Researcher: The binder covers a surface of aromatic side chains, glycine-rich loops and scattered glutamates on a Knr4/Smi1-like domain-containing protein from Pseudomonadota.

The target sequence is: MWWKSNRIRKQSYLASRRSSAAGNSVVEPIAERPREIAMEYHFTEGQLNGPADISAVDGLSTNLGVALPESYVDFLKRHDGGEGFIGDNYIIFWKAEELADFNREYEVETYAPGIVLFASNGGGEGYGFDTEYSTMPIVRIPFIGMDRKYVISVARDLPDLFVQLADRDE

The starting two-helix, 63-residue minibinder is: MSVPEKDLSRNERYRRGDAIYFIIFKKYQKEINEFIEENEDDDEAIARELKKYEKMVEAEIAQ

Predicted structure:
Amino acid sequence: MWWKSNRIRKQSYLASRRSSAAGNSVVEPIAERPREIAMEYHFTEGQLNGPADISAVDGLSTNLGVALPESYVDFLKRHDGGEGFIGDNYIIFWKAEELADFNREYEVETYAPGIVLFASNGGGEGYGFDTEYSTMPIVRIPFIGMDRKYVISVARDLPDLFVQLADRDE
Amino acid sequence: MSVPEKDLSRNERYRRGDAIYFIIFKKYQKEINEFIEENEDDDEAIARELKKYEKMVEAEIAQ
């Protein structure tokens, strides 16, 4: 059960009032693999950063204590975070160098063990990988009152996250 | 120095929201977690309580 208080957007209880329409499309060259095209194509009203520092990416698994999915690591090699809209959903991707610090500062291991956060929605919720499953599906969880019982399943992986957010208000 | 909310870009408003919730967590997580636990069936009360902290932290940031 989730709190509906959100200065910027409402929680799932009010989600029935949302539109699935995407904002303005981002114009990117079609030179990427289909999965990359799907991701950048859906990202609007903001920007994705340039590539992460190779040392930050290489140190990620050690600093987190777990290896993250290859699709996400590849994403960081192209874009070290960023912010903007996917459909009606705002997302703030954290930089590779920030991941360990944010997960420590939010005490994620204490409040929602097994979740590794990588982004926020600017409205009090984070997106994370659920490392209790080998496929590490993407979930959404509140920062305040953080607990695995409030996990909401969002996507199978990062490319799917872009598709799911483009199709609905999460 | 301080920027009124009406002058923030759309992205800046979400980013400010992100900062507000981080500060709420760092300063008030224990008090709010206790309130949630004691009021788990009352979504409206929890929403009101959280809005109180949002306003409090927002005012602190504006200084």

Modeller: All the structures and binding outcomes here are computed; none is measured. Each candidate is made from, and compared with, the best design so far, which we call the reference.

Researcher: Would you keep the L50S variant or drop it?

Modeller: Either way; predicted binding hardly shifts, so the reference stays. In helix 2, the binder's Leu50 rests on target Ile144. Serine instead meets target Trp2 and Trp3 in a shifted pose, hydrogen-bonding to the Trp3 backbone. The gains may offset the losses.

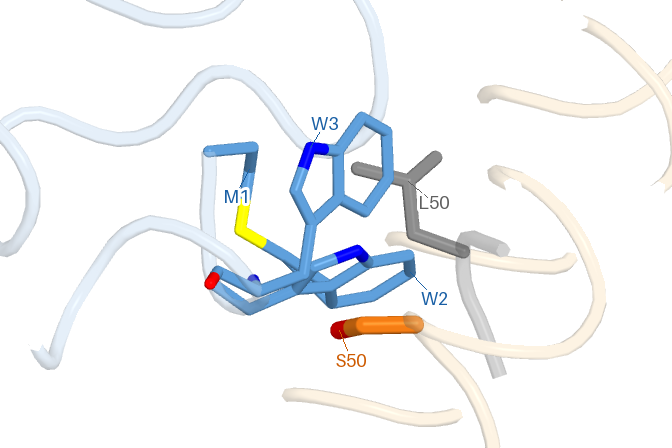
L50S near target Met1, Trp2 and Trp3, with the old binder laid onto the new pose, the old side chain gray, the new one orange and target residues blue. Each close-up shows one of several predicted models, with close polar atoms joined by dashes; a bond that most other predictions lack is treated as absent in the text.

Researcher: Is binding gained or reduced with F25W and A47V?

Modeller: Greatly reduced, in the prediction. The binder's Phe25, in helix 1, sits against target Tyr106, Glu107, Tyr111 and Ile144. Tryptophan keeps those partners and bonds to the target's Glu105 backbone, while binder position 47 trades target Ser5 for Trp2. Extra bulk may fit poorly, but neither mutation is isolated.

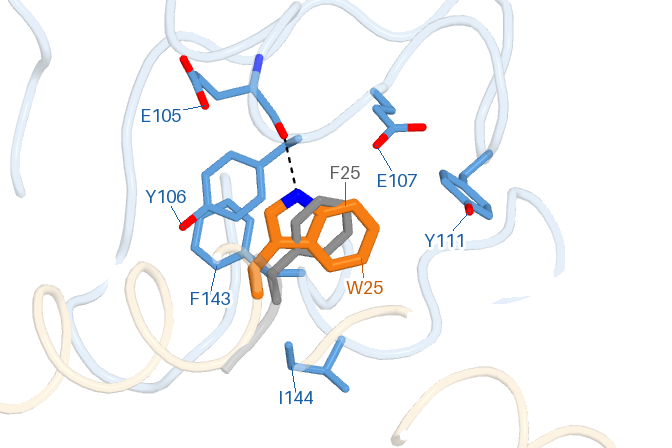
F25W among target Glu105, Tyr106, Glu107, Tyr111 and Ile144.

Researcher: Describe the change in predicted affinity resulting from R13Q.

Modeller: Predicted affinity rises, and this candidate becomes the reference. Neither side chain at this helix 1 position holds a steady target contact. The binder's Ile36 and Ile46 switch from target Trp3 to Trp2, but that doesn't clearly explain the gain.

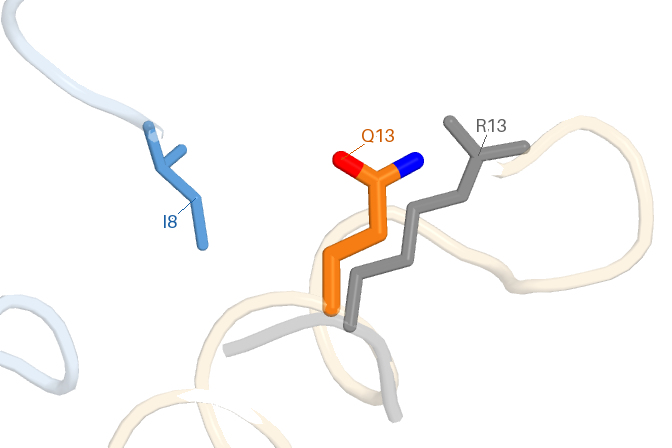
R13Q with target Ile8.

Researcher: Should E58Q be considered a gain-of-binding variant?

Modeller: No, it's predicted to be neutral and isn't carried forward. Neither glutamate nor glutamine at this helix 2 site engages the target. The binder's Asn33 loses its hydrogen bond to the target's Gly145 backbone, at no evident cost.

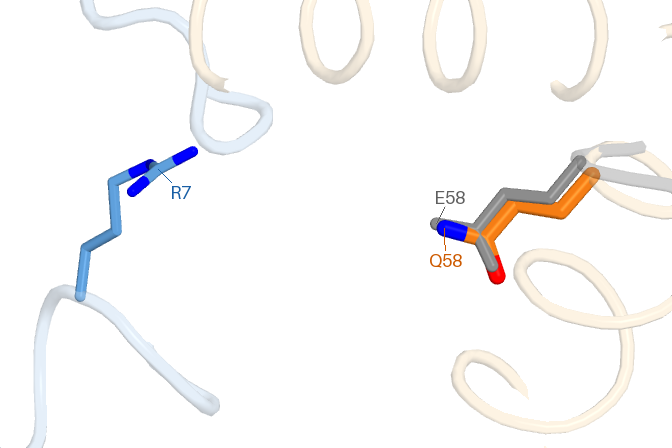
E58Q with target Arg7.

Researcher: Is F25I with K26R a neutral change as far as binding goes?

Modeller: No, it's predicted to be detrimental. The pose moves, and isoleucine contacts target Tyr106, Phe143 and Ile144 but gives up Glu107 and Tyr111. Arginine loses the salt bridge and backbone hydrogen bond that binder Lys26 makes with target Glu105. This candidate alone can't separate the two effects.

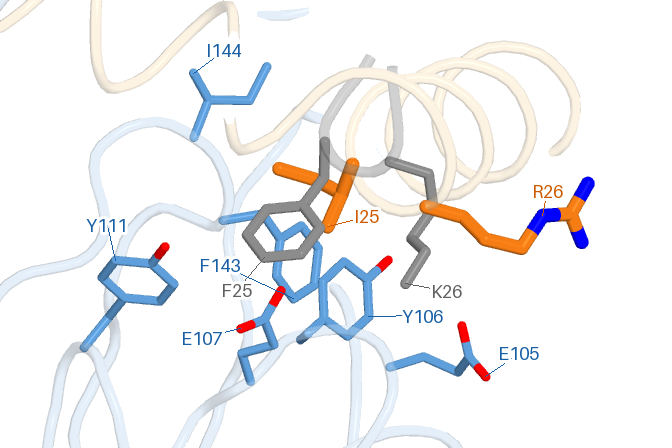
F25I and K26R beside target Glu105, Tyr106, Tyr111, Phe143 and Ile144.

Researcher: Does I24V improve binding, or is it a liability?

Modeller: It's a predicted liability. Both side chains in helix 1 touch target Ile144, but valine is one carbon smaller and may cover it less well. The binder's Ile36 and Ile46 also come away from target Trp2.

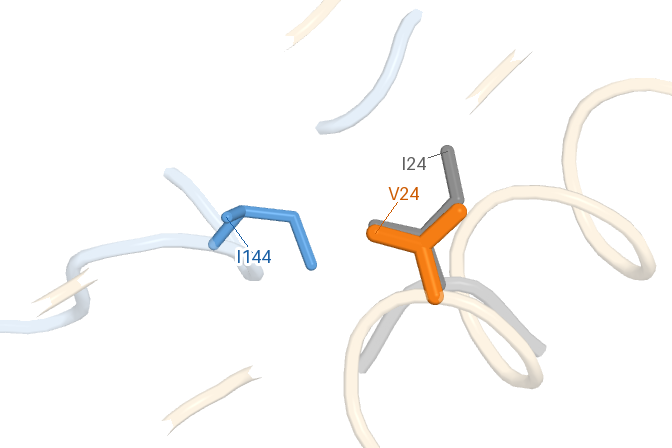
I24V beside target Ile144.

Researcher: Would you keep or drop the candidate with E54Q and E58R?

Modeller: Either way; modelled binding is about the same, and the reference stands. Neither helix 2 position has a lasting target contact before or after. The pose shifts, with binder Tyr21 picking up target Ile144 as binder Phe25 leaves it, possibly an even trade.

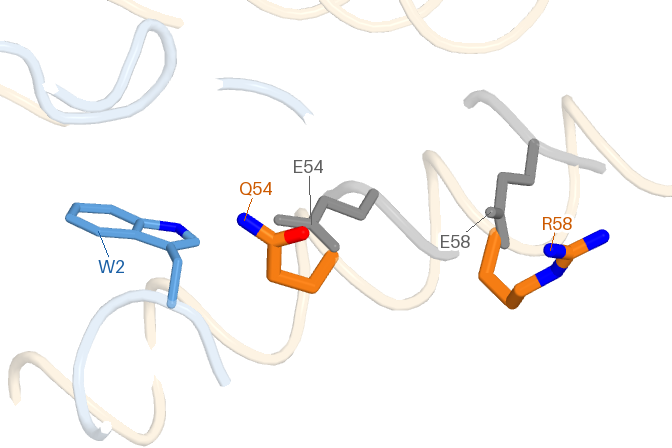
E54Q and E58R with target Trp2, the old binder laid onto the new pose.

Researcher: Is binding gained or reduced with K26R alone?

Modeller: Neither; the prediction is essentially unchanged, so lysine stays. Arginine only grazes target Glu105, which suggests the lysine's salt bridge and hydrogen bond are dispensable. It also points to F25I as the likely cause of the earlier pair's loss.

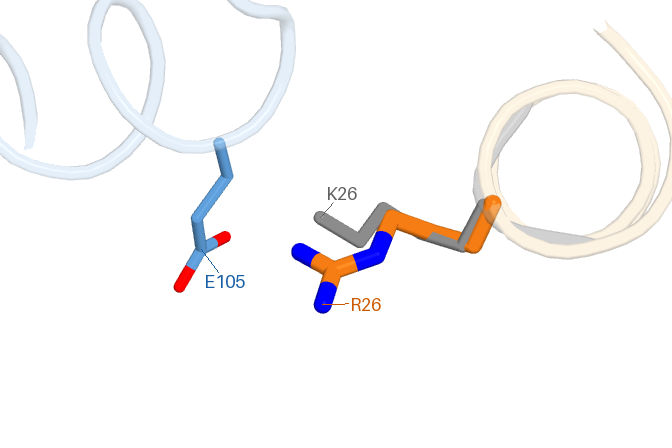
K26R beside target Glu105.

Researcher: Describe what R15D does to predicted affinity.

Modeller: Predicted affinity falls. The binder's Arg15, in helix 1, forms a salt bridge with target Glu83. Aspartate puts a negative charge beside that glutamate, probably turning attraction into repulsion. The pose shifts, and binder Asn11 loses its hydrogen bond to target Tyr90.

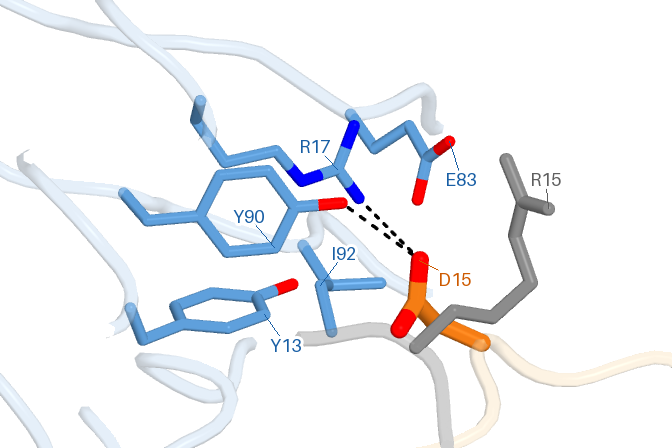
R15D with target Glu83, Tyr90 and Ile92.

Researcher: Should L50R count as a gain-of-binding variant?

Modeller: No, it's expected to lose binding. In this reference, binder Leu50 touches target Trp2 and Ile144; arginine retains only Trp2 as the pose moves. Since serine is tolerated in the starting design without Ile144, the likelier problem is a long, charged side chain among hydrophobic neighbours.

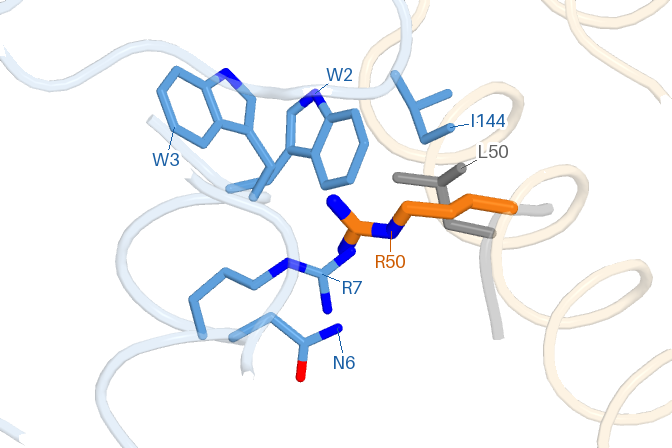
L50R with target Trp2, Trp3, Arg7 and Ile144.

Researcher: Is F25G neutral as far as binding goes?

Modeller: No, it's predicted to be severely detrimental. Glycine removes the ring that spans target Tyr106, Glu107, Tyr111 and Ile144, leaving just a faint touch on Ile144. Hydrogen bonds to target Tyr90, Glu105 and Tyr111 also disappear. Lost packing probably explains much of this, and glycine may loosen the helix too.

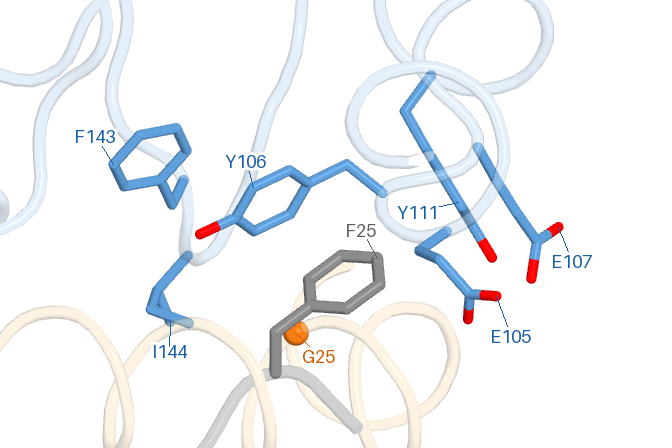
F25G among target Tyr106, Glu107, Tyr111 and Ile144.

Researcher: Does N11E with Q13R improve binding, or is it a liability?

Modeller: It's a liability in the prediction. The binder's Asn11, in helix 1, hydrogen-bonds to target Tyr90 and the Glu45 backbone. Glutamate loses both bonds and lies against target Glu83, another acid. However, Q13R, though still without steady contacts, undoes an earlier gain, so N11E can't take all the blame.

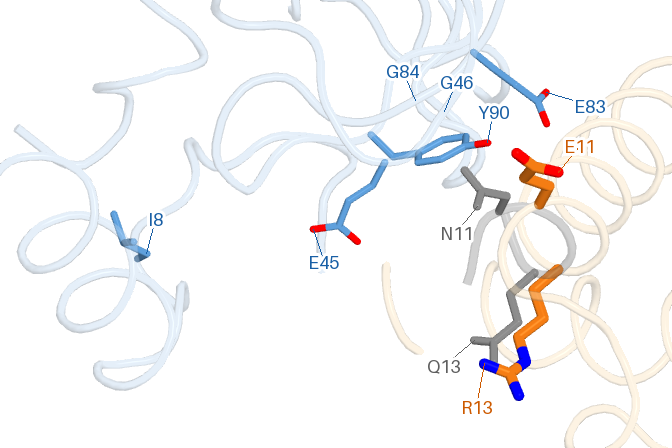
N11E and Q13R with target Ile8, Glu45, Glu83 and Tyr90.

Researcher: Would you keep Q29K or drop it?

Modeller: Either way; computed binding stays level, so the reference keeps glutamine. The binder's Gln29, in helix 1, leans on target Tyr111 and hydrogen-bonds to it. In a shifted pose, lysine keeps the packing and exchanges the bond for a salt bridge with target Glu107, which may compensate.

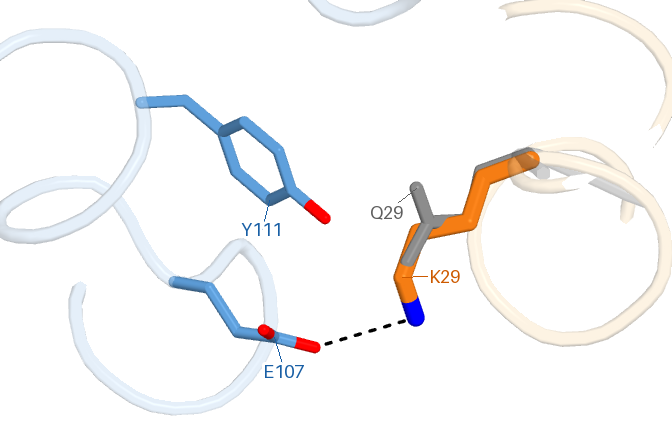
Q29K beside target Glu107 and Tyr111.

Researcher: Is binding gained or reduced with E5Y?

Modeller: Neither; predicted binding is about the same, and the reference holds. Binder position 5 lies in the loop before helix 1, where neither glutamate nor tyrosine settles against the target.

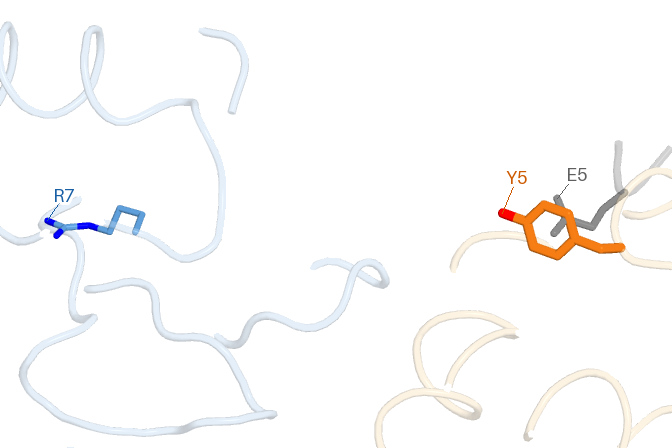
E5Y with target Arg7.

Researcher: Describe the change in predicted affinity with E5W.

Modeller: Predicted affinity rises, and E5W joins R13Q in the reference. Tryptophan reaches target Trp2, perhaps because its larger ring system spans a gap that tyrosine cannot. The pose adjusts, adding a backbone hydrogen bond between binder Asp18 and target Gly122, and a hydrogen bond from binder Gln29 to target Glu107.

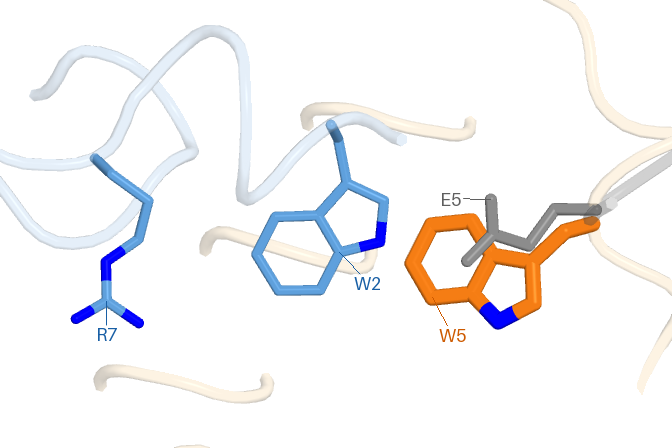
E5W with target Trp2 and Arg7.

Researcher: Should N33R with K51Q be considered a gain-of-binding variant?

Modeller: Yes, it's predicted to gain binding, and both mutations enter the reference. In helix 1, binder Asn33 only brushes target Tyr111 and Gly145; arginine lies against both and hydrogen-bonds to the Met146 backbone. In helix 2, Lys51 skims target Trp3, whereas glutamine meets target Arg7. The binder's Glu54, Lys55 and Glu58 also engage Arg7, the last through a salt bridge. Removing a positive charge may let Arg7 approach, but neither mutation can be credited alone.

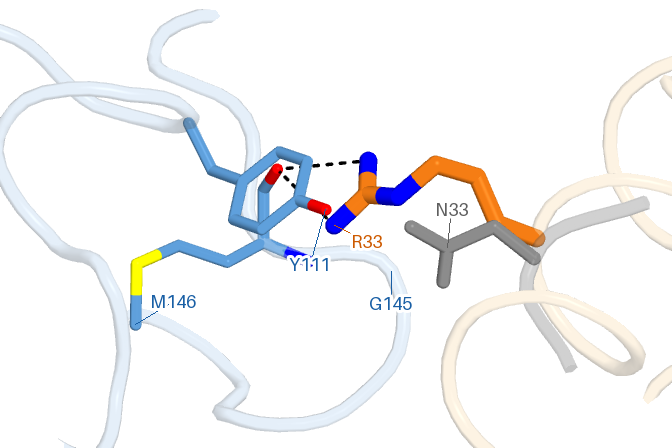
N33R beside target Tyr111, Gly145 and Met146.

Researcher: Is F25R with I46L a neutral change for binding?

Modeller: No, it's computed to be detrimental. Arginine bonds to the target's Tyr106 backbone and forms a salt bridge with Glu107, but leaves Tyr111 and Ile144. Leucine in helix 2 touches target Trp2 as isoleucine does. Losing the aromatic ring is the plausible cause, though it isn't isolated here.

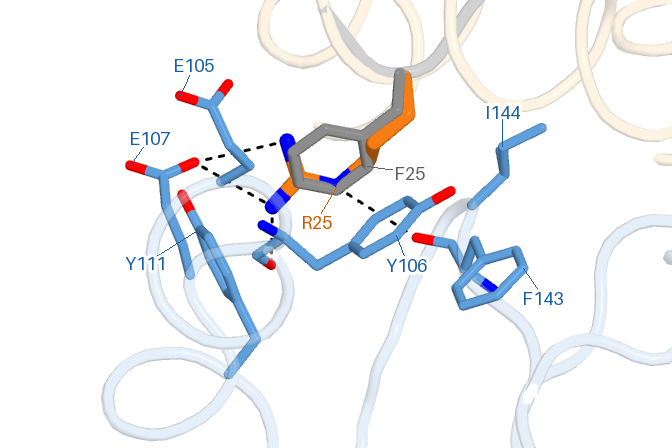
F25R among target Tyr106, Glu107, Tyr111 and Ile144.

Researcher: Does E54D improve binding, or is it a liability?

Modeller: It's a large predicted liability. The binder's Glu54 now rests on target Arg7 and Ile8, with a salt bridge to Arg7. Aspartate pairs with target Arg9 instead, the pose shifts, and binder Trp5 and Tyr21 lose Ile8. The charge is the same, so reach probably matters. The neutral candidate containing E54Q comes from an earlier reference, where Glu54 has no steady partner.

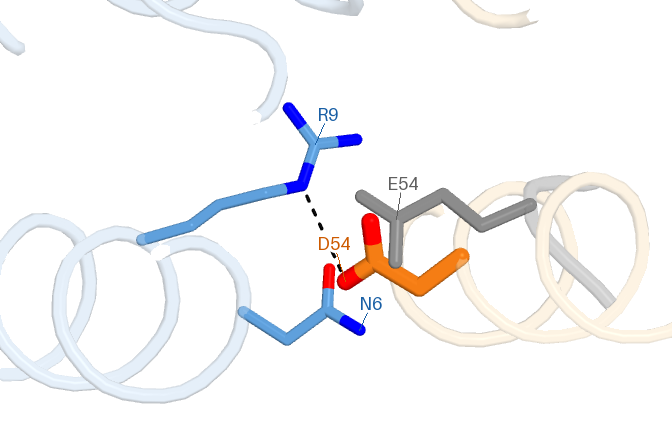
E54D with target Asn6 and Arg9.

Researcher: Which design is best overall?

Modeller: The one carrying E5W, R13Q, N33R and K51Q, which is predicted to bind far better than the start. In its confidently modelled interface, binder Trp5 lies on target Ile8 and Tyr13 rather than Trp2, and binder Gln13 meets target Tyr13 and Leu14.

Its sequence is: MSVPWKDLSRNEQYRRGDAIYFIIFKKYQKEIREFIEENEDDDEAIARELQKYEKMVEAEIAQ

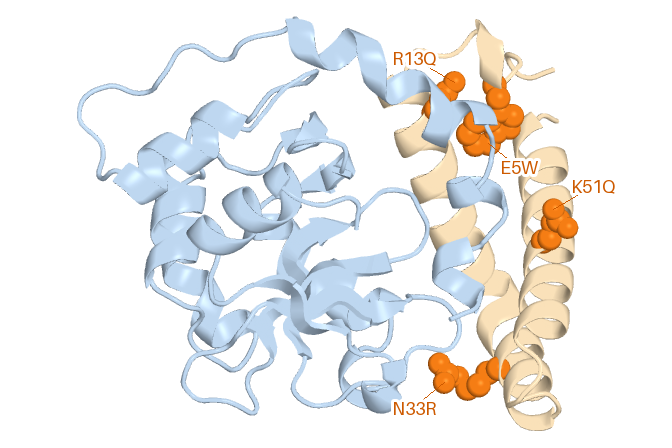
The whole final complex, with the target pale blue, the binder pale orange and side chains that differ from the start as orange spheres.

Researcher: What does this target want from a binder?

Modeller: Along binder helix 1, the predictions favor phenylalanine at 25 against target Tyr106, Tyr111 and Ile144, isoleucine at 24 on Ile144, and arginine at 15 opposite Glu83. The hydrogen bonds of binder Asn11 may matter too. Toward the target's N-terminal region, they favor tryptophan at binder position 5, glutamine at 13 and a glutamate at 54 long enough to reach target Arg7. The binder's Arg33 and Gln51 are supported only as a pair, while positions 26 and 29 tolerate the polar swaps tried.

The predictions argue against removing the ring at 25, shortening the side chain at 24 or an engaged 54, placing an acid at 15, or putting arginine at 50.